Scientist: The target is a cupin type-2 domain-containing protein: METVELHPKGWGYEKWIVNTDEYCGKLLFFEEGKRCSWHYHKLKDETFYLQSGKMLLYYGDSDDLNLAKDRILEPGDKFHIYRGLRHQMVAVEPSELFEFSTQHFEDDSYRVIKGD

The starting nanobody is: EVQLVESGGGLVQPGGSLRLSCAASGVTGRPVLMGWFRQAPGKGREFVATHNIINNGGRTNYADSVKGRFTISRDNAGNSVYLQMNSLRAEDTAVYYCLFITFNEDDPESYNVYWGQGTQVTVSS

The two are predicted to dock like this:
């Protein structure tokens, strides 16, 4: 029986369920009001599925958050995060988000921070 | 003390109109997003409309069930959000909640999230 890795984050935690050279699965838990960085991946192709809660998703093809589109994810919604798509998730309620993706690499997250 | 005060709910006949208002006081941080959600009996809170402030363009989004009938707007100061509801139907009966999200200048890992207490809208034949 293999043990699930738990990775604390400033916004909640990640449970790393599986990461092989063919696929990756994670459960992300966000506390209310918390958000991840505005970032993208060059290698990972992923799809989010919201299991519970409510999340505000910002997304776009440029680094400029002012150009981002937005969408509310509700339980049962899914959203494809293709390679290069900048994105940020914000929990408007405590939220459980599943991530299904290709292999995860620690050096594949490109944080883009736009100041006020 | 943060307060979100909703008003404008009530009983209306199908095809009628209502205008909901939500006034915020004590909210800190620059506005990010304002919105409306609703909760019908036996369901969770569901998305109705949002007005995104972060984009400077004031981008709005609507649930498919309300497009063309509901209009979200806000005051220029960003302390109030409104929902104009036209052509009301029985399925619009719900408690309507306003949502304010603001920047948390002290914690880049979070936004401030504020929910109103709700206002009842009843559409009866």
């Amino acid at each position: 029986m293999e043990t699930v890795e738990l990775h604390p984050k400033g916004w909640g935690y990640e449970k790393w369920i599986v990461n092989t050279d063919e696929y990756c699965g994670k459960l992300l838990f966000f506390e209310e009001g918390k958000r991840c960085s505005w970032h993208y991946h060059k290698l990972k192709d992923e799809t989010f599925y919201l299991q519970s809660g409510k999340m505000l998703l910002y997304y776009g093809d440029s680094d400029d958050l002012n150009l981002a589109k937005d969408r509310i994810l509700e339980p049962g919604d899914k959203f494809h995060i293709y390679r290069g798509l900048r994105h940020q998730m914000v929990a408007v309620e405590p939220s459980e988000l599943f991530e299904f993706s290709t292999q995860h690499f620690e050096d594949d997250s490109y944080r883009v921070i736009k100041g006020d | 003390e943060v307060q979100l005060v909703e008003s404008g709910g009530g009983l209306v006949q199908p095809g009628g109109s209502l205008r909901l208002s939500c006034a915020a006081s004590g909210v800190t941080g620059r506005p990010v997003l304002m919105g409306w959600f609703r909760q019908a009996p036996g369901k969770g809170r569901e998305f109705v409309a949002t007005h995104n402030i972060i984009n400077n363009g004031g981008r709005t989004n609507y649930a498919d069930s309300v497009k063309g009938r509901f209009t979200i707007s806000r005051d220029n100061a960003g302390n109030s959000v409104y929902l104009q509801m036209n052509s009301l139907r029985a399925e619009d009966t719900a408690v309507y909640y306003c949502l304010f999200i603001t920047f948390n200048e002290d914690d880049p890992e979070s936004y401030n999230v504020y929910w109103g207490q709700g206002t009842q809208v009843t559409v009866s034949s």

How does it sit?

Colleague: All structures and outcomes here are computed predictions, not assay measurements. Numbering is sequential along each chain, without an antibody scheme. The binder's CDR3 follows the target's G33 to R35 loop, pairing backbone with backbone. CDR2 lies against target Y58 and the stretch from L65 to D70, while framework residues F37 and F47 cover target I72.

Scientist: What about N52F, P108A and S110T together? Binder N52 touches target Y58 and hydrogen-bonds to D70, P108 bonds through its backbone to target R35, and S110 rests on target K34.

Colleague: This variant is predicted to be very damaging, and no reliable pose emerges. Phenylalanine cannot keep the side-chain bond to D70, which may contribute.

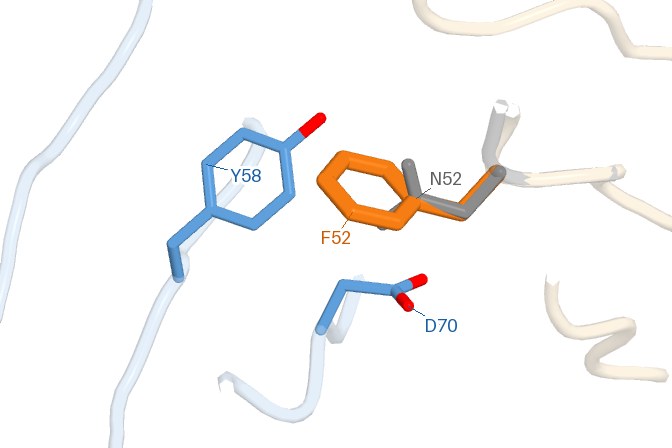
N52F laid onto the earlier pose, with the old side chain gray, the new one orange, and target Y58 and D70 blue. In every panel, a dashed line is a polar contact in that particular model; only those that persist from model to model count as bonds in the text.

Scientist: And I54L with E109G? I54 lies against target Y58 and L65, and E109 pairs backbones with target R35.

Colleague: The pair is expected to hurt, so the starting design stays. Its placement is uncertain, leaving no contacts to explain why, though glycine might loosen CDR3.

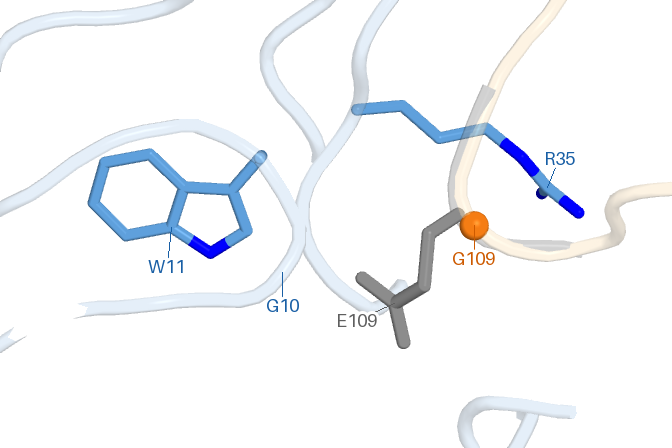
E109G beside target G10, W11 and R35.

Scientist: L99 touches target V92, and V113 touches target E32. What do L99M and V113Q do?

Colleague: They are expected to reduce affinity sharply. There is no dependable pose, but longer, more flexible side chains, one of them polar, may fit poorly around nonpolar V92.

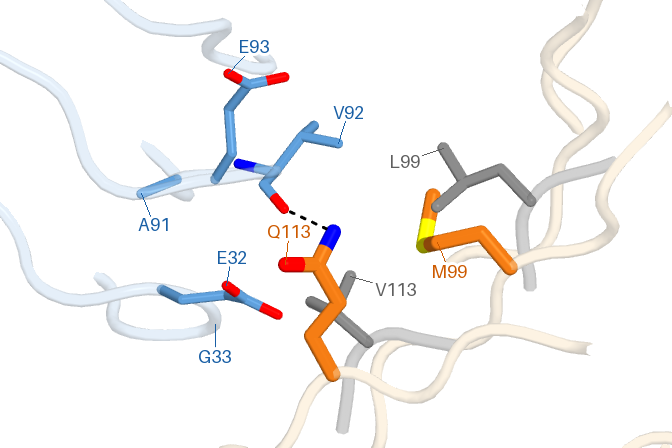
V113Q and L99M near target E32, G33 and V92.

Scientist: Take I54L, Y111V and V113I. I54 meets target Y58 and L65, and V113 meets target E32. Y111 touches target R35 and V90 and hydrogen-bonds to Q88 and the G33 backbone.

Colleague: These are predicted to boost binding greatly, and all are carried forward. V111 gives up the Q88 bond, keeps the other contacts and also nestles against target G33. I113 shifts to target V92, and L54 adds target N66. Elsewhere, F103 meets target R35 and S110 bonds to target K34, although N52 and N55 shed some contact. Branched nonpolar side chains probably suit the patch around the target's valines, but no single replacement can take the credit.

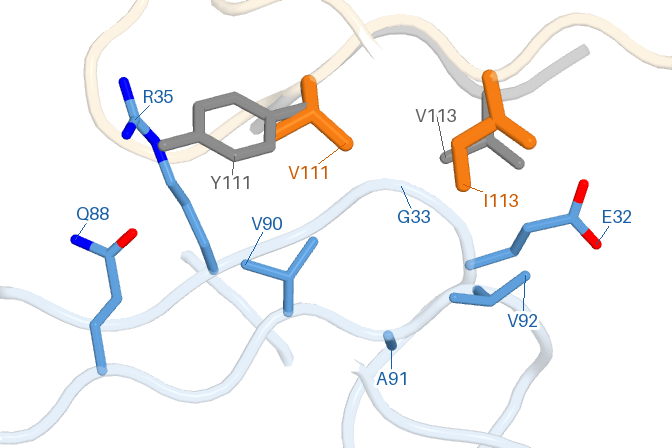
Y111V and V113I with target G33, R35, V90 and V92.

Scientist: From there, what about V32F and N55G? Binder V32 only grazes target Y58, and N55 bonds to the backbone of target N66.

Colleague: They are expected to help, and both join the best design so far. F32 settles against Y58, while G55 just brushes N66. Binder N52 switches its hydrogen bond from target D70 to Y58. Better aromatic packing may outweigh the lost N66 bond and some lost packing by L54 and F103.

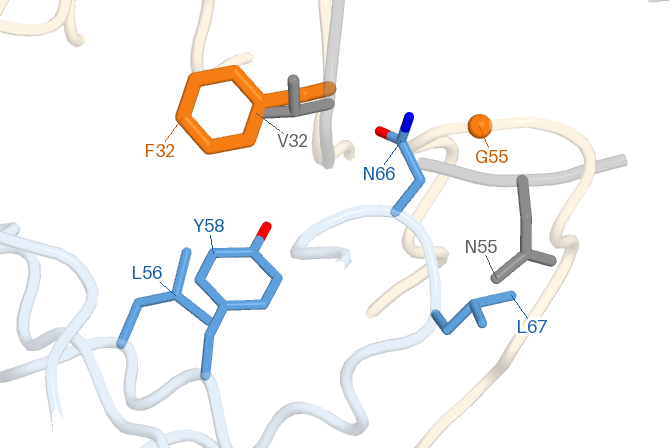
N55G and V32F with target L56, Y58 and N66.

Scientist: I101 lightly touches target L56 and V92, as F103 now does target R35. What happens with I101N and F103A?

Colleague: Binding is predicted to diminish steeply, with no trustworthy pose. Such faint contacts hardly explain that; perhaps these nonpolar residues support the shape of CDR3.

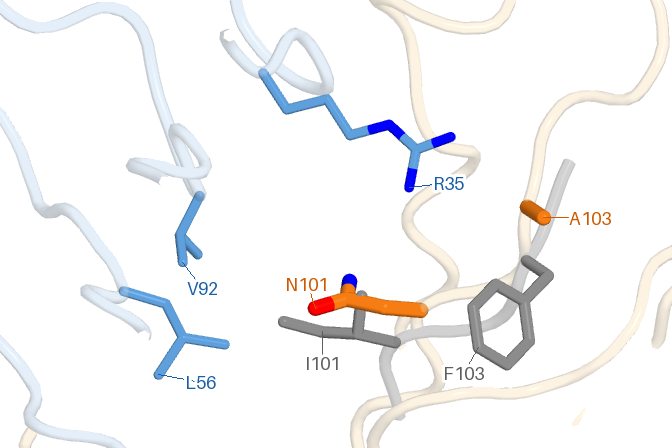
I101N and F103A near target R35, L56 and V92.

Scientist: And G55A with L99S? At this point G55 skims target N66, and L99 skims target V92.

Colleague: That variant is expected to hurt badly. A55 gains a backbone bond to N66, but S99 has no lasting target contact. Among other shifts, binder F37 leaves target I72 and R59 loses its bond to target L67. Leucine's bulk may help seat the surrounding interface.

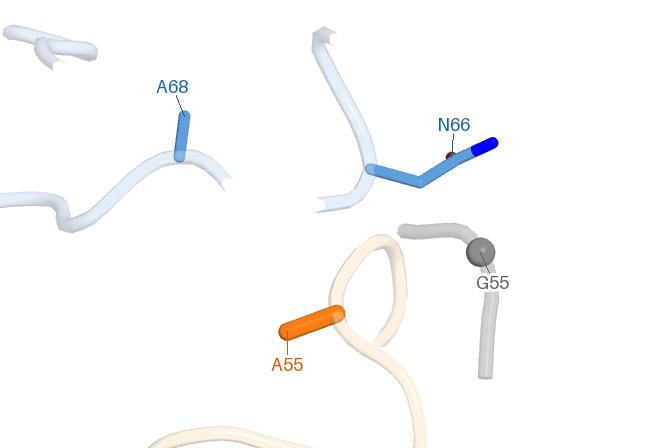
G55A near target N66 and A68, with the old binder laid onto the new pose.

Scientist: L54 rests on target Y58, and I113 on target G33 and V92. How do L54W and I113L fare?

Colleague: They are expected to reduce affinity. W54 adds target L65 and L113 adds target E32, yet F37 again leaves target I72. The altered shapes may buy local contact at the expense of the framework's fit.

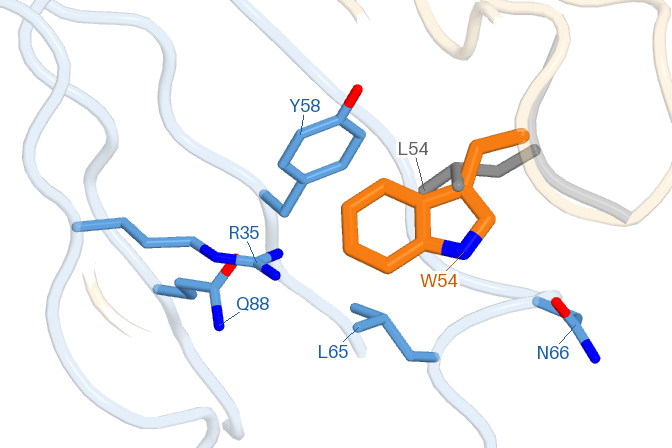
L54W among target Y58, L65 and N66.

Scientist: What of N52R and L54N? Both old residues touch target Y58, with N52 also bonding to it and touching target D70.

Colleague: The prediction is that they are severely damaging. R52 still touches Y58 but bonds to the backbone of target A68 instead, and N54 merely grazes target N66. Losing leucine's nonpolar cover and the bond at Y58 is a plausible cause.

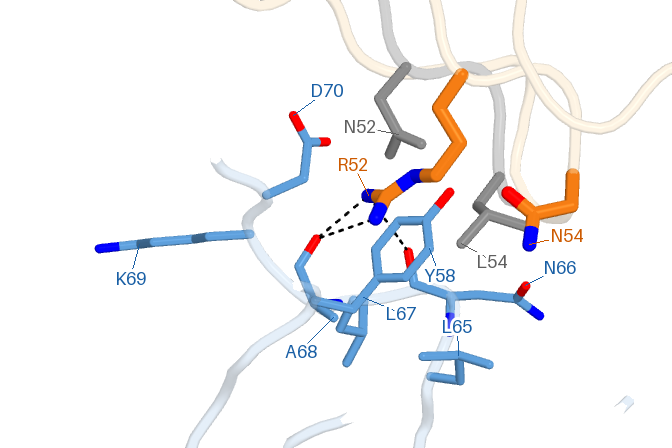
N52R and L54N with target Y58, N66, A68 and D70.

Scientist: Consider L54R, E109G and I113V. L54 contacts target Y58, E109 touches target G10 and pairs with the R35 backbone, and I113 covers target G33 and V92.

Colleague: Together they are predicted to diminish binding. R54 lies against Y58 and target L65 but brings its positive charge near R35. G109 keeps the backbone bond without touching G10, and V113 loses G33. Repulsion and thinner packing could both matter.

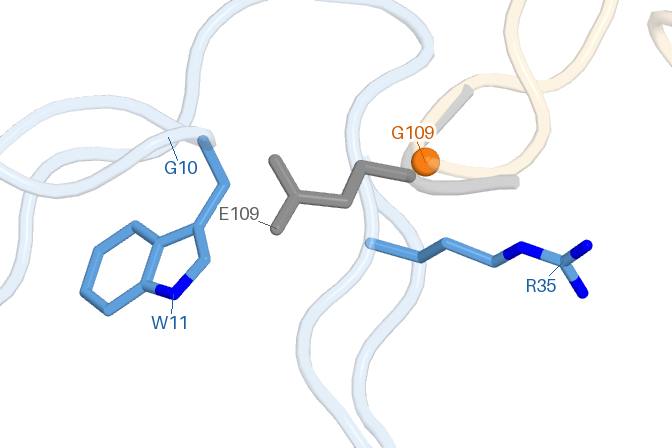
E109G with target G10, W11 and R35.

Scientist: How about N52Y, F103Y and E109A? N52 sits at target Y58 and D70, F103 brushes target R35, and E109 meets target G10 and R35.

Colleague: They are expected to hurt a great deal, and the binder cannot be placed with confidence. A ring may be too large at position 52, though the other replacements could share the blame.

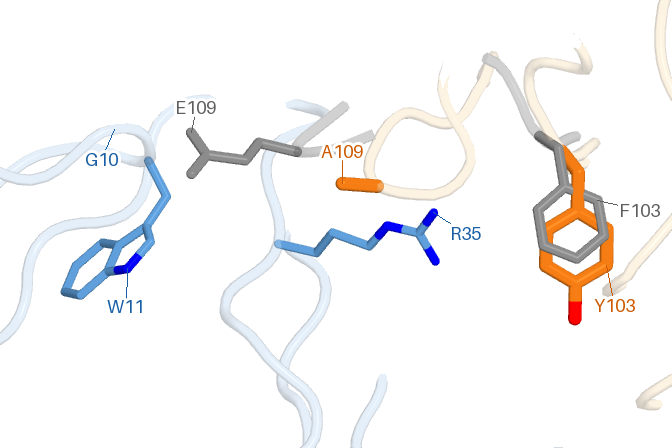
E109A and F103Y laid onto the earlier pose, near target G10, W11 and R35.

Scientist: And G55R with V111T? G55 is barely in reach of target N66, while V111 bonds to the target's G33 backbone and fits against G33, R35 and V90.

Colleague: Affinity is expected to be much reduced. No pose is convincing, so the reasons are guesses: threonine puts a hydroxyl where a methyl sat, and arginine may strain a CDR2 bend that suits glycine.

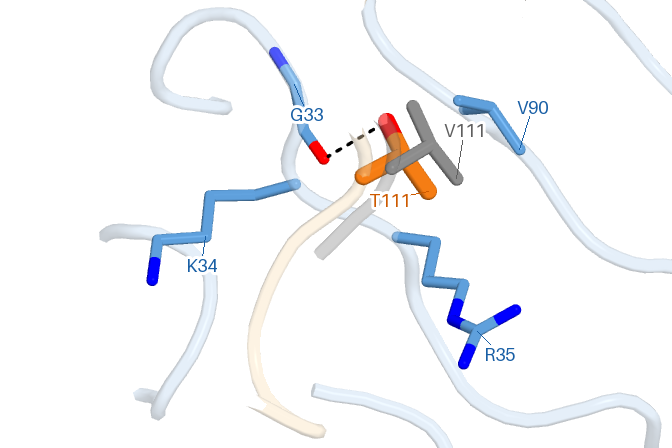
V111T beside target G33, R35 and V90.

Scientist: Neither I53 nor G57 of the binder touches the target consistently. What comes of I53V and G57I?

Colleague: They are predicted to be advantageous, and both enter the best design so far. V53 still makes no regular contact, I57 brushes target N66 and L67, and L54 regains its packing on N66. These small changes explain little, though CDR2 may settle into a more suitable shape.

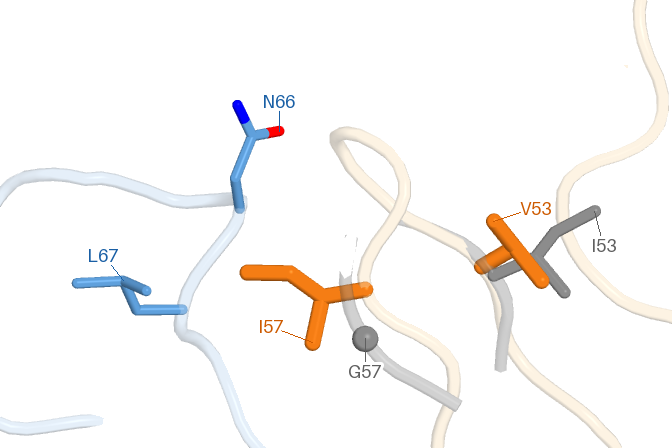
G57I and I53V with target N66 and L67.

Scientist: T50 lies on target I72, and F103 grazes target R35. What about T50R and F103Q?

Colleague: This pair is predicted to be highly damaging. R50 forms a salt bridge with target D70 and bonds to its backbone, and Q103 bonds to R35. However, position 50 leaves I72, and binder N61 and N52 lose their hold on D70. Arginine seems to displace that residue's existing partners, so a new salt bridge need not be a net gain.

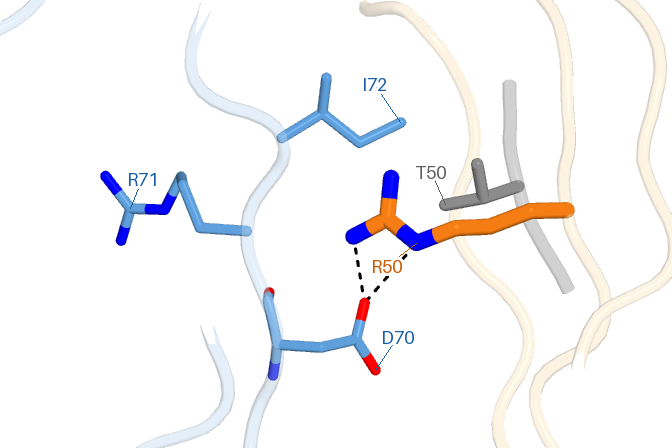
T50R beside target D70, R71 and I72.

Scientist: Suppose the replacements are L33F, N52T and S110R. Binder L33 touches target L56, N52 meets target Y58 and D70, and S110 bonds to target K34.

Colleague: They are predicted to be tolerated, with no clear change, and are not kept. F33 adds target I72, and T52 bonds to both Y58 and D70. But R110 puts positive charge beside K34, binder D107 loses its salt bridge there, and T50 leaves I72. Gains and losses may cancel.

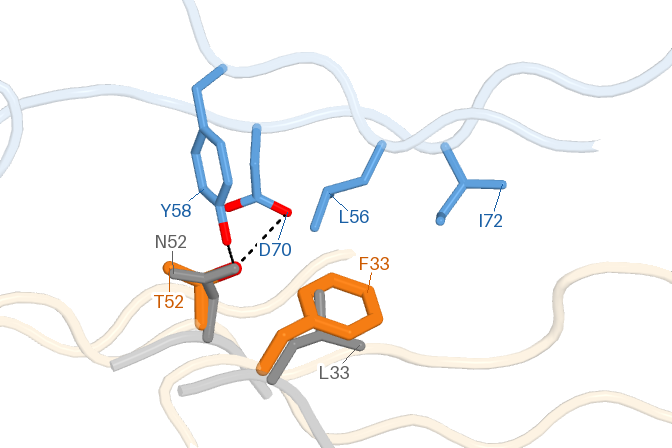
N52T and L33F with target L56, Y58, D70 and I72.

Scientist: What about N52F with G55Y, given N52's contacts with target Y58 and D70 and G55's faint one with target N66?

Colleague: These are predicted to diminish binding drastically, and the pose is unresolved. Phenylalanine cannot supply asparagine's hydrogen bond, and both rings may crowd CDR2.

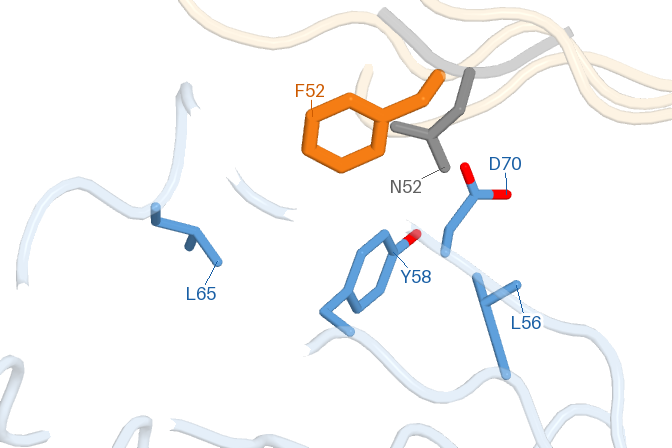
N52F among target L56, Y58, L65 and D70.

Scientist: And F103D with E109G? F103 skims target R35, whose backbone pairs with that of E109.

Colleague: They are expected to leave affinity about the same, so the best design so far stands. D103 makes a salt bridge with R35, and G109 keeps the backbone bond, which needs no side chain. The bridge might offset a cost of glycine, which appeared earlier in poorer variants.

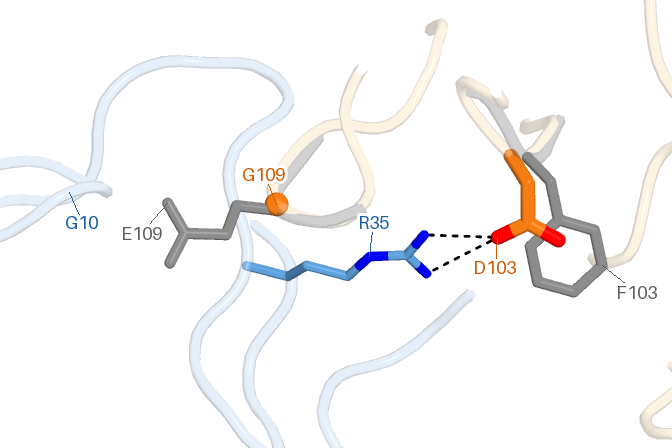
E109G and F103D near target G10 and R35.

Scientist: How do N52L and P108Q compare? N52 bonds to target Y58 and touches D70, and P108's backbone bonds to target R35.

Colleague: They are expected to hurt severely. Q108 retains its backbone bond, but L52 only rests against Y58. Binder N61 loses a bond to D70 while T50 gains one, and L99 leaves target V92. A disturbed polar network, or the loss of proline's rigidity, could be responsible.

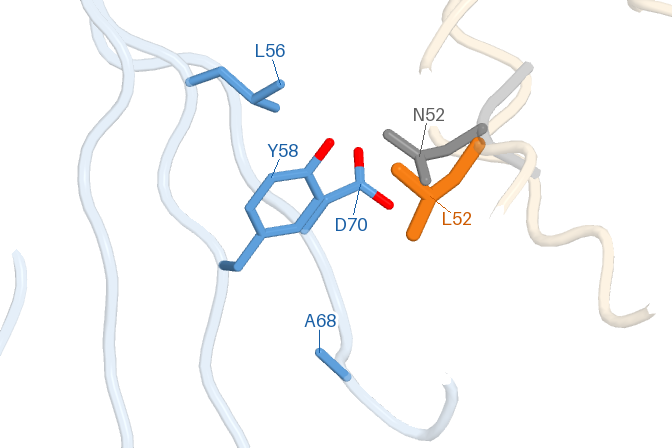
N52L with target Y58, A68 and D70.

Scientist: Which design comes out best overall?

Colleague: The one carrying V32F, I53V, I54L, N55G, G57I, Y111V and V113I. It has a confidently modelled interface and is predicted to bind far better than the start: EVQLVESGGGLVQPGGSLRLSCAASGVTGRPFLMGWFRQAPGKGREFVATHNVLGNIGRTNYADSVKGRFTISRDNAGNSVYLQMNSLRAEDTAVYYCLFITFNEDDPESVNIYWGQGTQVTVSS

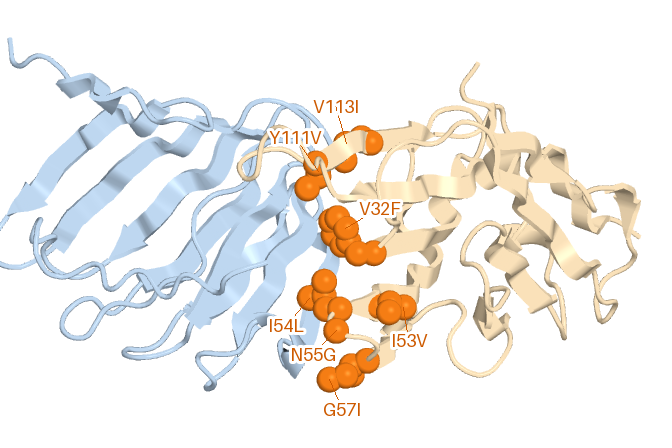
The final complex, with the target pale blue, the binder pale orange and the side chains that differ from the start as orange spheres.

Scientist: What does this target want from a binder?

Colleague: The replacements came in groups, so preferences at single positions are inferences. In CDR3, the predictions favor branched nonpolar V111 and I113 against target G33, V90 and V92, with L99 and W115 also on V92. Positions 108, 109 and 111 hold the target's G33 to R35 loop through their backbones, while acidic D107 and polar S110 pair with target K34.

Around target Y58, they favor aromatic F32, aliphatic L54 and a small hydrogen-bonding residue at 52, asparagine or perhaps threonine, in a CDR2 carrying V53, G55 and I57. Binder L33 covers target L56; F37, F47 and T50 cover target I72; and N61 bonds to target D70.

They disfavor variants with bulky or nonpolar residues at 52, polar residues at 54, 99, 101, 111 or 113, or arginine at 50. Added contacts tend not to pay when they displace those already holding target D70 and I72.